The target was the DUF721 domain-containing protein: MGEYSLGDALKYFLNHSKLKGYIQALQIEDVWEQIMGKTIAKYTEKIQIQGKTLFISTSMAPLKQELLYQKENIIKRVNETLGENTINNVVIQ

The starting antibody Fv, numbered sequentially along each chain, was: VH: QVQLQESGAELMKPGASVKLSCKTSGYFIEFYPLEWLKQRPGHGLEWVGEILPLNGETKYNEKFKGRATFTADTSSNMAYMQLSSLTTEDSAIYYCARQDTLGIPGFLYWGQGTSVTVSS VL: DIVMTQSPSSLSVSAGEKVTLSCKSSQSLFDSKNQKNFLAWYQQKPGQAPKLLIYGASTRLSGVPDRFTGSGSGTDFTLTISSVQAEDLAVYYCQNARSHPFTFGAGTKLELK

This is the structural model for those sequences.
């Protein structure tokens, strides 16, 4: 931090964190297809990360039940793909 | 927890048809292609094809097209392969198989295999 | 159809030796969208169904011993067993997992002296 001001370091950190968040949001649909396959991805109506929670929306009751069975595996695989501690919870709507 | 249980051995005559079953458990069958494979004794593996139970969509290896027919019953967690016009070259072990729940390329889950013997 | 060619067809080795199995595909198995080679390796012991060992050319499944290593890219792939154990007696298959029809090599039979 020496002659590079504290303000410069803070701006770099904030931009890097915001950029990382935007990249994760843009990539979530590709990650979802990579880990669950084309069929589940096709019938997933909405998917997004908010904080450390992955929100998954579908109107298909059988798909909701399958996603519930896979909650722990989904957390593991998303974190392996996007980085450790990206999510710690999944909500199926 | 995913399990695939196949039907018992079949003794068949040339020209007949056989229907093999694969009972699934531990997952909702709809969302995953269920694969069928053939292995002749002392030979390698051949992919026969697959069915997506959600909509009944099928894909067949051209070598079996017209003779193999796949169906599935999602309410009973059953998948079926019917193979018609049997010859002695159809004598083999037939497997049902599935990729991992997490979309891993390759077949992670296998049935125990059904032996089909075709002889006069 | 993607032709999968394995060599050697059989291999006889002593326990503890390093073995290298070759698998070649007639077309690239590299998928640019996923940046991965869709190549799988299976072990089949007598009287059993095949068991998936490695997917993505180099990723070991959980529970597969560290002595099994997959490597290679594009059309040339290798399965290495760093120190063969008695329990490794099996036929090993490679598989095109990229596109239909899924195709398999003819297998390499590993025997212990």

All structures and binding effects described here came from prediction rather than experiment.

The first variant carried VH Tyr32Pro, in CDR-H1. The tyrosine had packed against target Ile40 and Glu66 and hydrogen-bonded to Glu66. This variant scored far below the starting design, which remained the parent. It could not be placed reliably on the target, probably because proline both removed those contacts and constrained the loop.

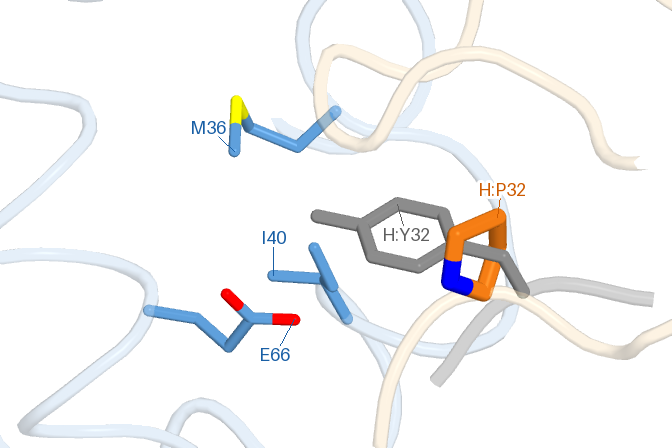
VH Tyr32Pro is shown with the old side chain in gray, the new one in orange, and target Met36, Ile40 and Glu66 in blue. Dashes in these pictures mark polar contacts in a single prediction; the discussion ignores those that don't recur across predictions.

VH Leu54Ile + Leu102Asp changed a CDR-H2 leucine resting on target Tyr43 and a CDR-H3 leucine contacting target Ile35, Met36, Asn73 and Arg77. The pair was predicted to improve binding and became the parent. Ile54 kept Tyr43 and added target Met60. Asp102 moved to target Gly37 and Lys38, hydrogen-bonding to the Lys38 and Thr39 backbone and the Thr39 side chain. These residues begin a helix, where exposed amides plausibly suit a carboxylate, although neither mutation was tested alone. VH Tyr32 also gained a hydrogen bond to target Gln70, while VH Gly103 lost its backbone bond to target Ile35.

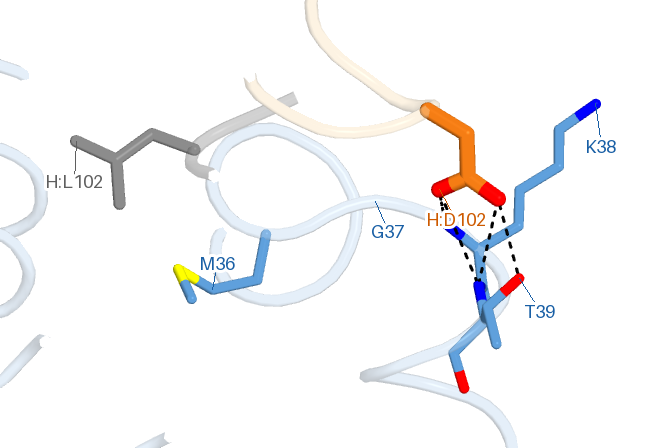
VH Leu102Asp is shown near target Met36, Gly37, Lys38 and Thr39, with the old binder overlaid on the new pose.

In VH Gly26Ile + VL Lys33Ala, the original residues had only grazed target Tyr69 and Glu33, respectively. The variant was far inferior by the score. Neither replacement held a steady contact, and the bond from VH Tyr32 to target Gln70 disappeared. Losing the flexibility of glycine may have distorted CDR-H1.

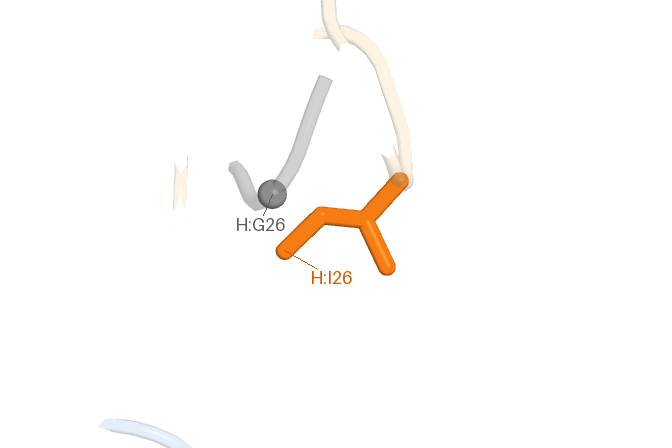
VH Gly26Ile is shown, with no target residue close enough to draw.

VH Ile104Arg replaced a CDR-H3 residue in marginal contact with target Gln34, Ile35 and Arg77. It scored above the parent and was carried forward. Arg104 packed against Arg77, bringing two positive charges together. Arginines can stack, but the contacts did not clearly explain the gain.

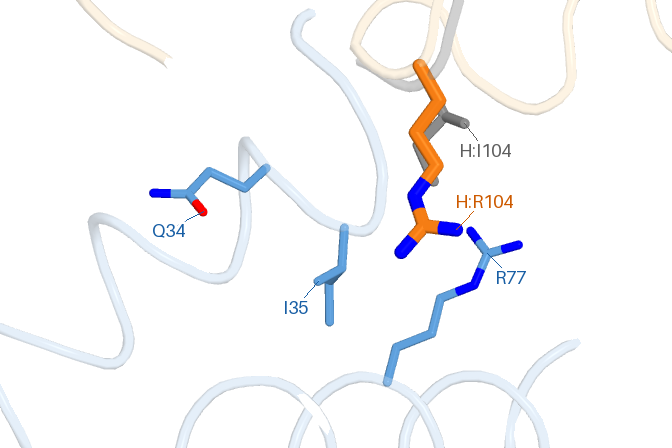
VH Ile104Arg is shown with target Gln34, Ile35 and Arg77.

VH Tyr27Val + Leu52Pro altered a tyrosine brushing target Glu66 and Tyr69 and a leucine packed on target Thr39. The combination was predicted to impair binding. Val27 stayed peripheral and Pro52 made no lasting contact. VH Pro53 reached Thr39 and VH Asn55 hydrogen-bonded to target Tyr43, but VH Phe31 lost Thr39 and VH Ile54 lost target Met60, suggesting an unfavorable rearrangement of the loops.

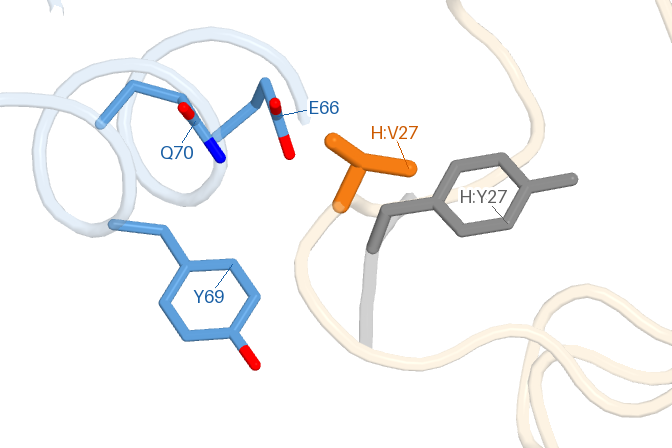
VH Tyr27Val is shown with target Glu66, Tyr69 and Gln70.

VH Tyr27Lys changed the same tyrosine, at the fringe of target Glu66 and Tyr69, on its own. The score fell far below the parent's, and no dependable pose emerged. Since the ring had made so little target contact, its role may have been to support CDR-H1.

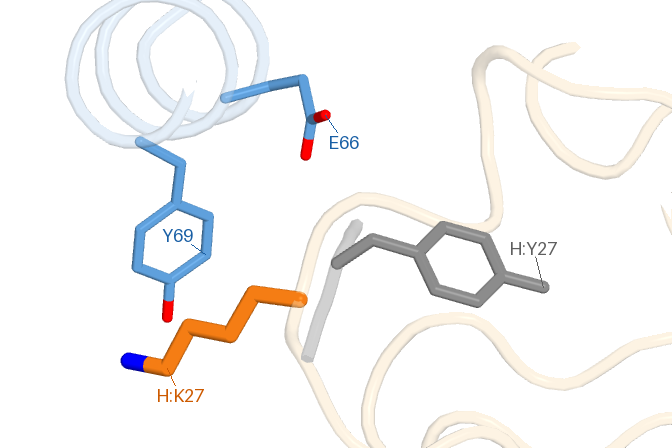
VH Tyr27Lys is overlaid on the parent's pose near target Glu66 and Tyr69.

Next came VH Tyr27Phe + VL Lys33Leu + VL Asn34Tyr. In this parent, VH Tyr27 skimmed target Glu66 and Tyr69, VL Lys33 formed a salt bridge with target Glu33, and VL Asn34 had no steady contact. Superior by the score, the variant became the parent. Phe27 preserved the ring and its light contacts, and Leu33 gave up the salt bridge. Tyr34 hydrogen-bonded to target Glu33 and packed on target Gln34, so its longer reach may have compensated, though the three effects were not separated.

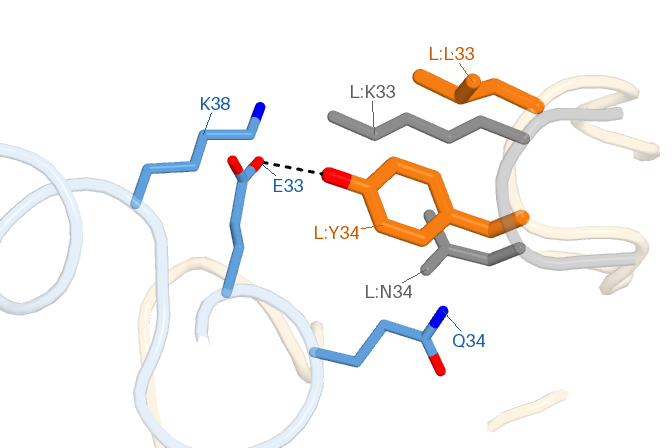
VL Asn34Tyr and Lys33Leu are shown with target Glu33, Gln34 and Lys38.

VH Asp102Asn neutralized the residue that lay against target Gly37 and Lys38 and hydrogen-bonded to Lys38 and Thr39. It was predicted to impair binding severely. Asn102 shifted to target Ile35 and Arg77, with a backbone bond to Met36, while VH Tyr32 lost target Gln70 and VH Thr101 lost Met36. As the two side chains are similar in size, the negative charge probably held the loop at the start of the helix.

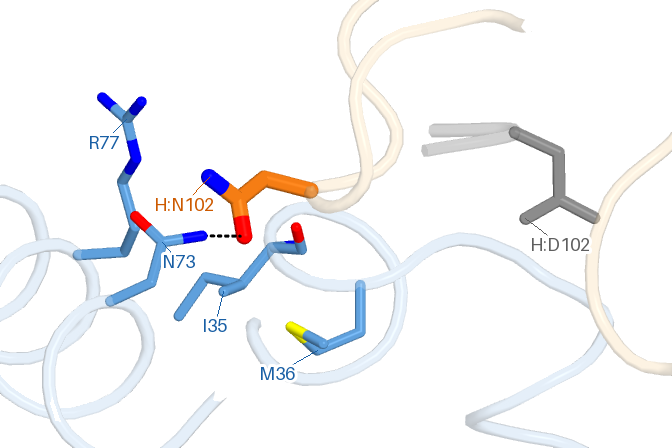
VH Asp102Asn is shown near target Ile35, Met36, Asn73 and Arg77, with the old binder overlaid on the new pose.

VH Phe27Asn + Ile54Ala replaced the ring bordering target Glu66 and Tyr69 and the isoleucine packed on target Tyr43 and Met60. The variant scored far below the parent, and its position on the target was uncertain. Weaker support for CDR-H1, reduced hydrophobic contact, or both could have been responsible.

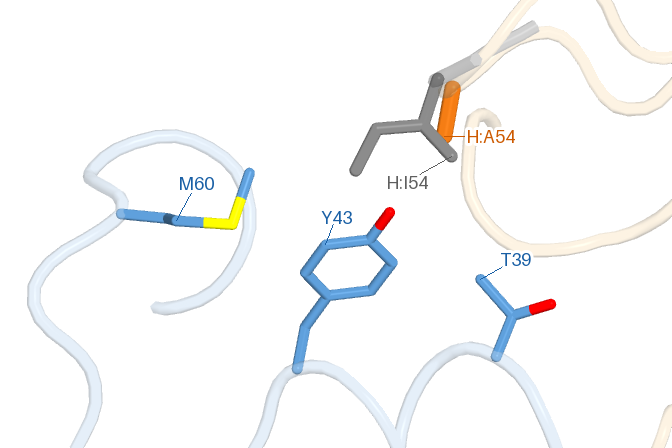
VH Ile54Ala is overlaid on the parent's pose near target Thr39, Tyr43 and Met60.

VH Phe28Tyr added a hydroxyl to a residue that packed on target Pro62, Gln65, Glu66 and Tyr69 and made a backbone hydrogen bond to Glu66. It scored about level with the parent, which was retained. Tyr28 kept all these contacts and the hydroxyl apparently added nothing, while VL Tyr34 lost its packing on target Gln34.

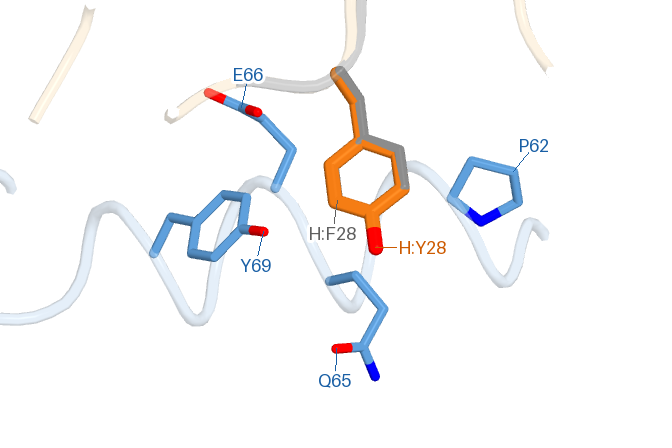
VH Phe28Tyr is shown with target Pro62, Gln65, Glu66 and Tyr69.

VH Phe28Leu + Tyr32Lys + Arg104His changed the phenylalanine on the target's Pro62 to Tyr69 surface, the tyrosine bonded to target Glu66 and Gln70, and the arginine beside target Arg77. The result was far inferior by the score and lacked a credible pose. Loss of Tyr32 was a plausible cause, given the proline result, but the other mutations may have contributed.

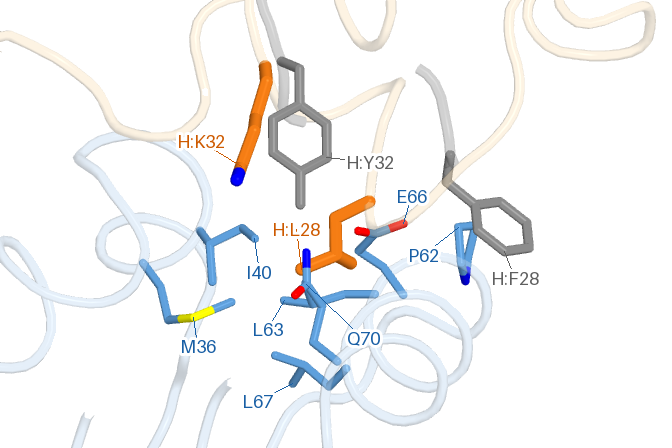
VH Phe28Leu and Tyr32Lys are overlaid on the parent's pose near target residues including Ile40, Pro62, Glu66 and Gln70.

VH Glu30Arg reversed the charge of a CDR-H1 residue that scarcely touched target Pro62. A large impairment of binding was predicted. Arg30 only brushed target Met60 and Pro62. Some contacts appeared elsewhere, but VH Phe28, Tyr32 and Leu52 lost theirs with target Pro62, Gln70 and Thr39, respectively. This suggested a shifted pose, which the local contacts did not explain.

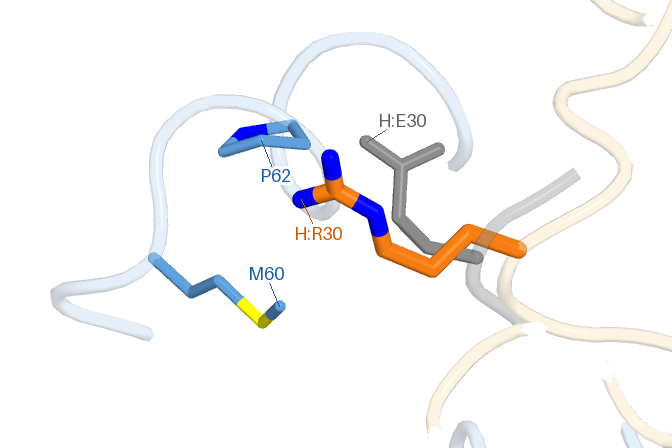
VH Glu30Arg is shown with target Met60 and Pro62.

VH Phe28Glu + Asp102Phe replaced the ring spanning target Pro62 to Tyr69 and the carboxylate at target Lys38 and Thr39. It scored far below the parent. Glu28 lost Tyr69 and placed a negative charge near target Glu66. Phe102 settled on target Met36, Asn73 and Arg77, much as leucine had, without the aspartate's hydrogen bonds. Either change could have been costly.

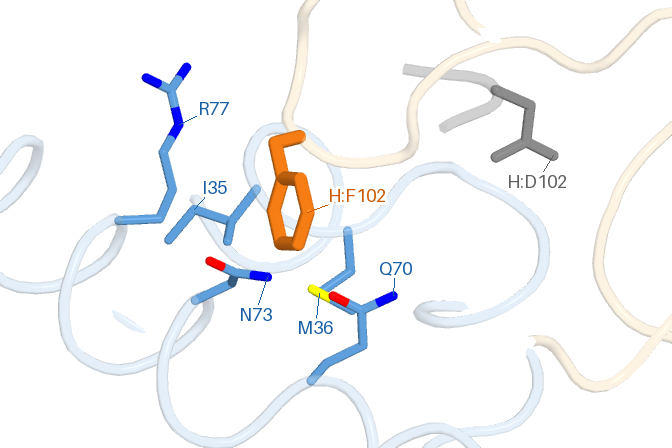
VH Asp102Phe is shown near target Ile35, Met36, Gln70, Asn73 and Arg77, with the old binder overlaid on the new pose.

VH Gly26Pro + VL Tyr34Glu involved the glycine at the edge of target Tyr69 and the tyrosine engaging target Glu33 and Gln34. By the score, this variant was far inferior. Pro26 packed on Tyr69, but VH Phe28 lost that contact, and VH Asp102 lost its bond to the target Lys38 backbone. VL Glu34 found no stable partner, perhaps because target Glu33 repelled it.

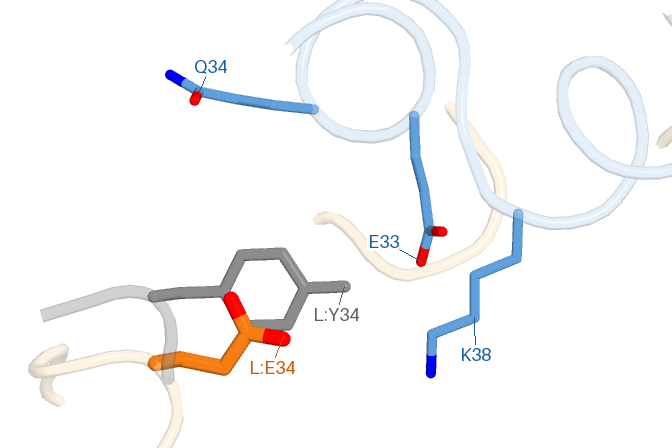
VL Tyr34Glu is shown with target Glu33, Gln34 and Lys38.

VH Phe28Ile + Gly103Phe changed the ring on target Pro62, Gln65, Glu66 and Tyr69 and a glycine barely reaching target Gly37 and Lys38. Binding was predicted to improve, and the variant became the parent. Ile28 preserved the phenylalanine's contacts, while Phe103 packed on target Glu33, Gln34 and Lys38. This added surface may have outweighed the loss of VH Asp102's bonds to target Thr39 and VL Tyr34's packing on Gln34, although neither mutation was isolated.

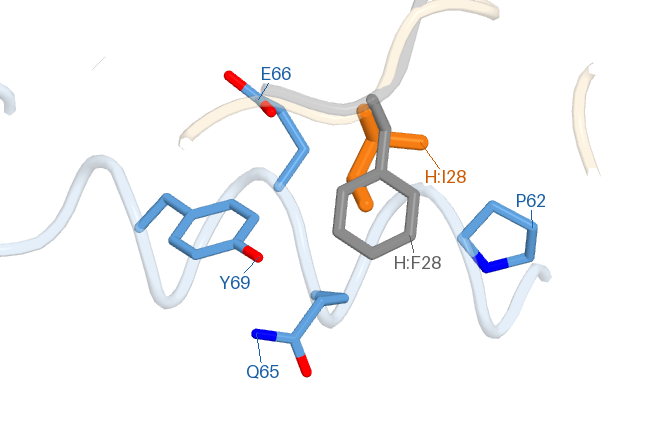
VH Phe28Ile is shown with target Pro62, Gln65, Glu66 and Tyr69.

VH Phe27Tyr + Ile28Phe + Ile54Leu restored three starting residues. In the parent, Phe27 grazed target Glu66 and Tyr69, Ile28 covered the Pro62 to Tyr69 surface, and Ile54 contacted target Tyr43. The variant scored below the parent. Leu54 kept Tyr43, but Phe28 missed Pro62 and Tyr69, and Tyr27 brushed only Glu66, suggesting a poorer CDR-H1 fit in this background.

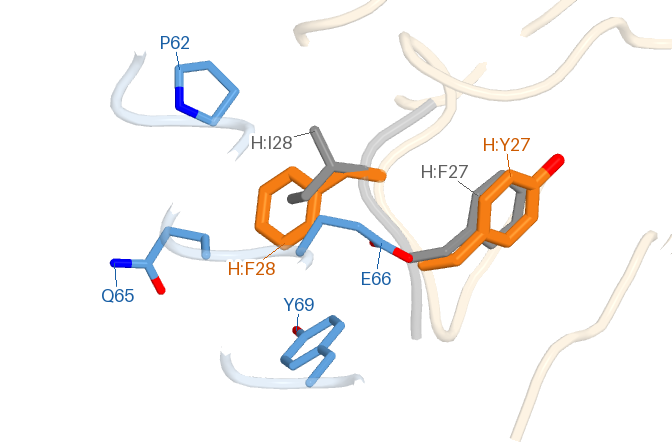
VH Ile28Phe and Phe27Tyr are shown with target Pro62, Gln65, Glu66 and Tyr69.

VH Gly26Pro + Tyr32Phe altered the glycine bordering target Tyr69 and the tyrosine hydrogen-bonded to target Glu66 and Gln70. The pair was predicted to impair binding greatly. Pro26 had no steady contact, and Phe32 packed on target Ile40 and Glu66 without either bond. VH Ile28 also lost target Gln65 and Tyr69. The missing hydroxyl and a stiffer loop were both plausible causes.

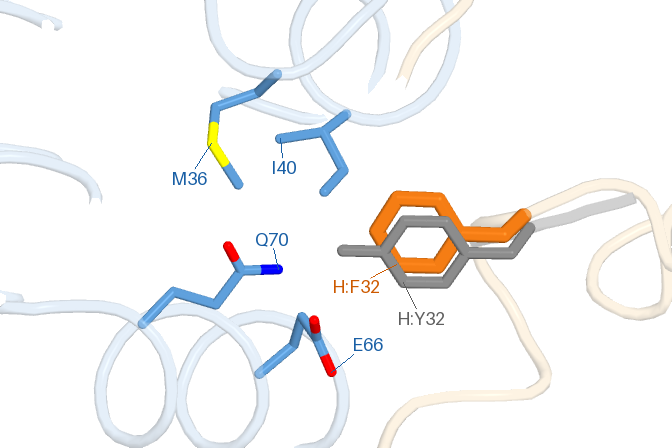
VH Tyr32Phe is shown with target Met36, Ile40, Glu66 and Gln70.

The best design carried VH Tyr27Phe + Phe28Ile + Leu54Ile + Leu102Asp + Gly103Phe + Ile104Arg and VL Lys33Leu + Asn34Tyr. It scored far above the start and had a confidently predicted interface.

Its sequence was: VH: QVQLQESGAELMKPGASVKLSCKTSGFIIEFYPLEWLKQRPGHGLEWVGEILPINGETKYNEKFKGRATFTADTSSNMAYMQLSSLTTEDSAIYYCARQDTDFRPGFLYWGQGTSVTVSS VL: DIVMTQSPSSLSVSAGEKVTLSCKSSQSLFDSLYQKNFLAWYQQKPGQAPKLLIYGASTRLSGVPDRFTGSGSGTDFTLTISSVQAEDLAVYYCQNARSHPFTFGAGTKLELK

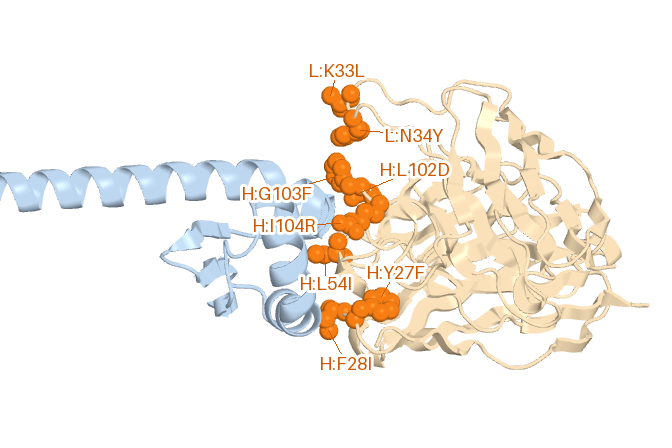
The final complex is shown with the target in pale blue, the binder in pale orange, and side chains that differ from the start as orange spheres.

Overall, the predictions favored an interface carried by VH. In CDR-H1, they favored isoleucine at 28 against target Pro62 to Tyr69, with aromatic rings also tolerated, and tyrosine at 32 to hydrogen-bond with target Glu66 and Gln70. The unmutated VH Phe31 covered target Thr39, Ile40, Met60, Pro62, Leu63 and Glu66, and a branched hydrophobic residue at VH 54 met target Tyr43. In CDR-H3, the preferred combination placed Asp102 at the target Lys38 backbone, Phe103 over target Glu33, Gln34 and Lys38, and Arg104 beside target Arg77, which formed a salt bridge with VH Asp100. The predictions argued against neutralizing VH Asp102, reversing the charge of VH Glu30, or removing the ring at VH 27, despite the sparse contacts of the last two. On evidence from combined mutations only, they also disfavored replacing VH Gly26 or putting an acidic residue at VH 28 or VL 34, near target glutamates.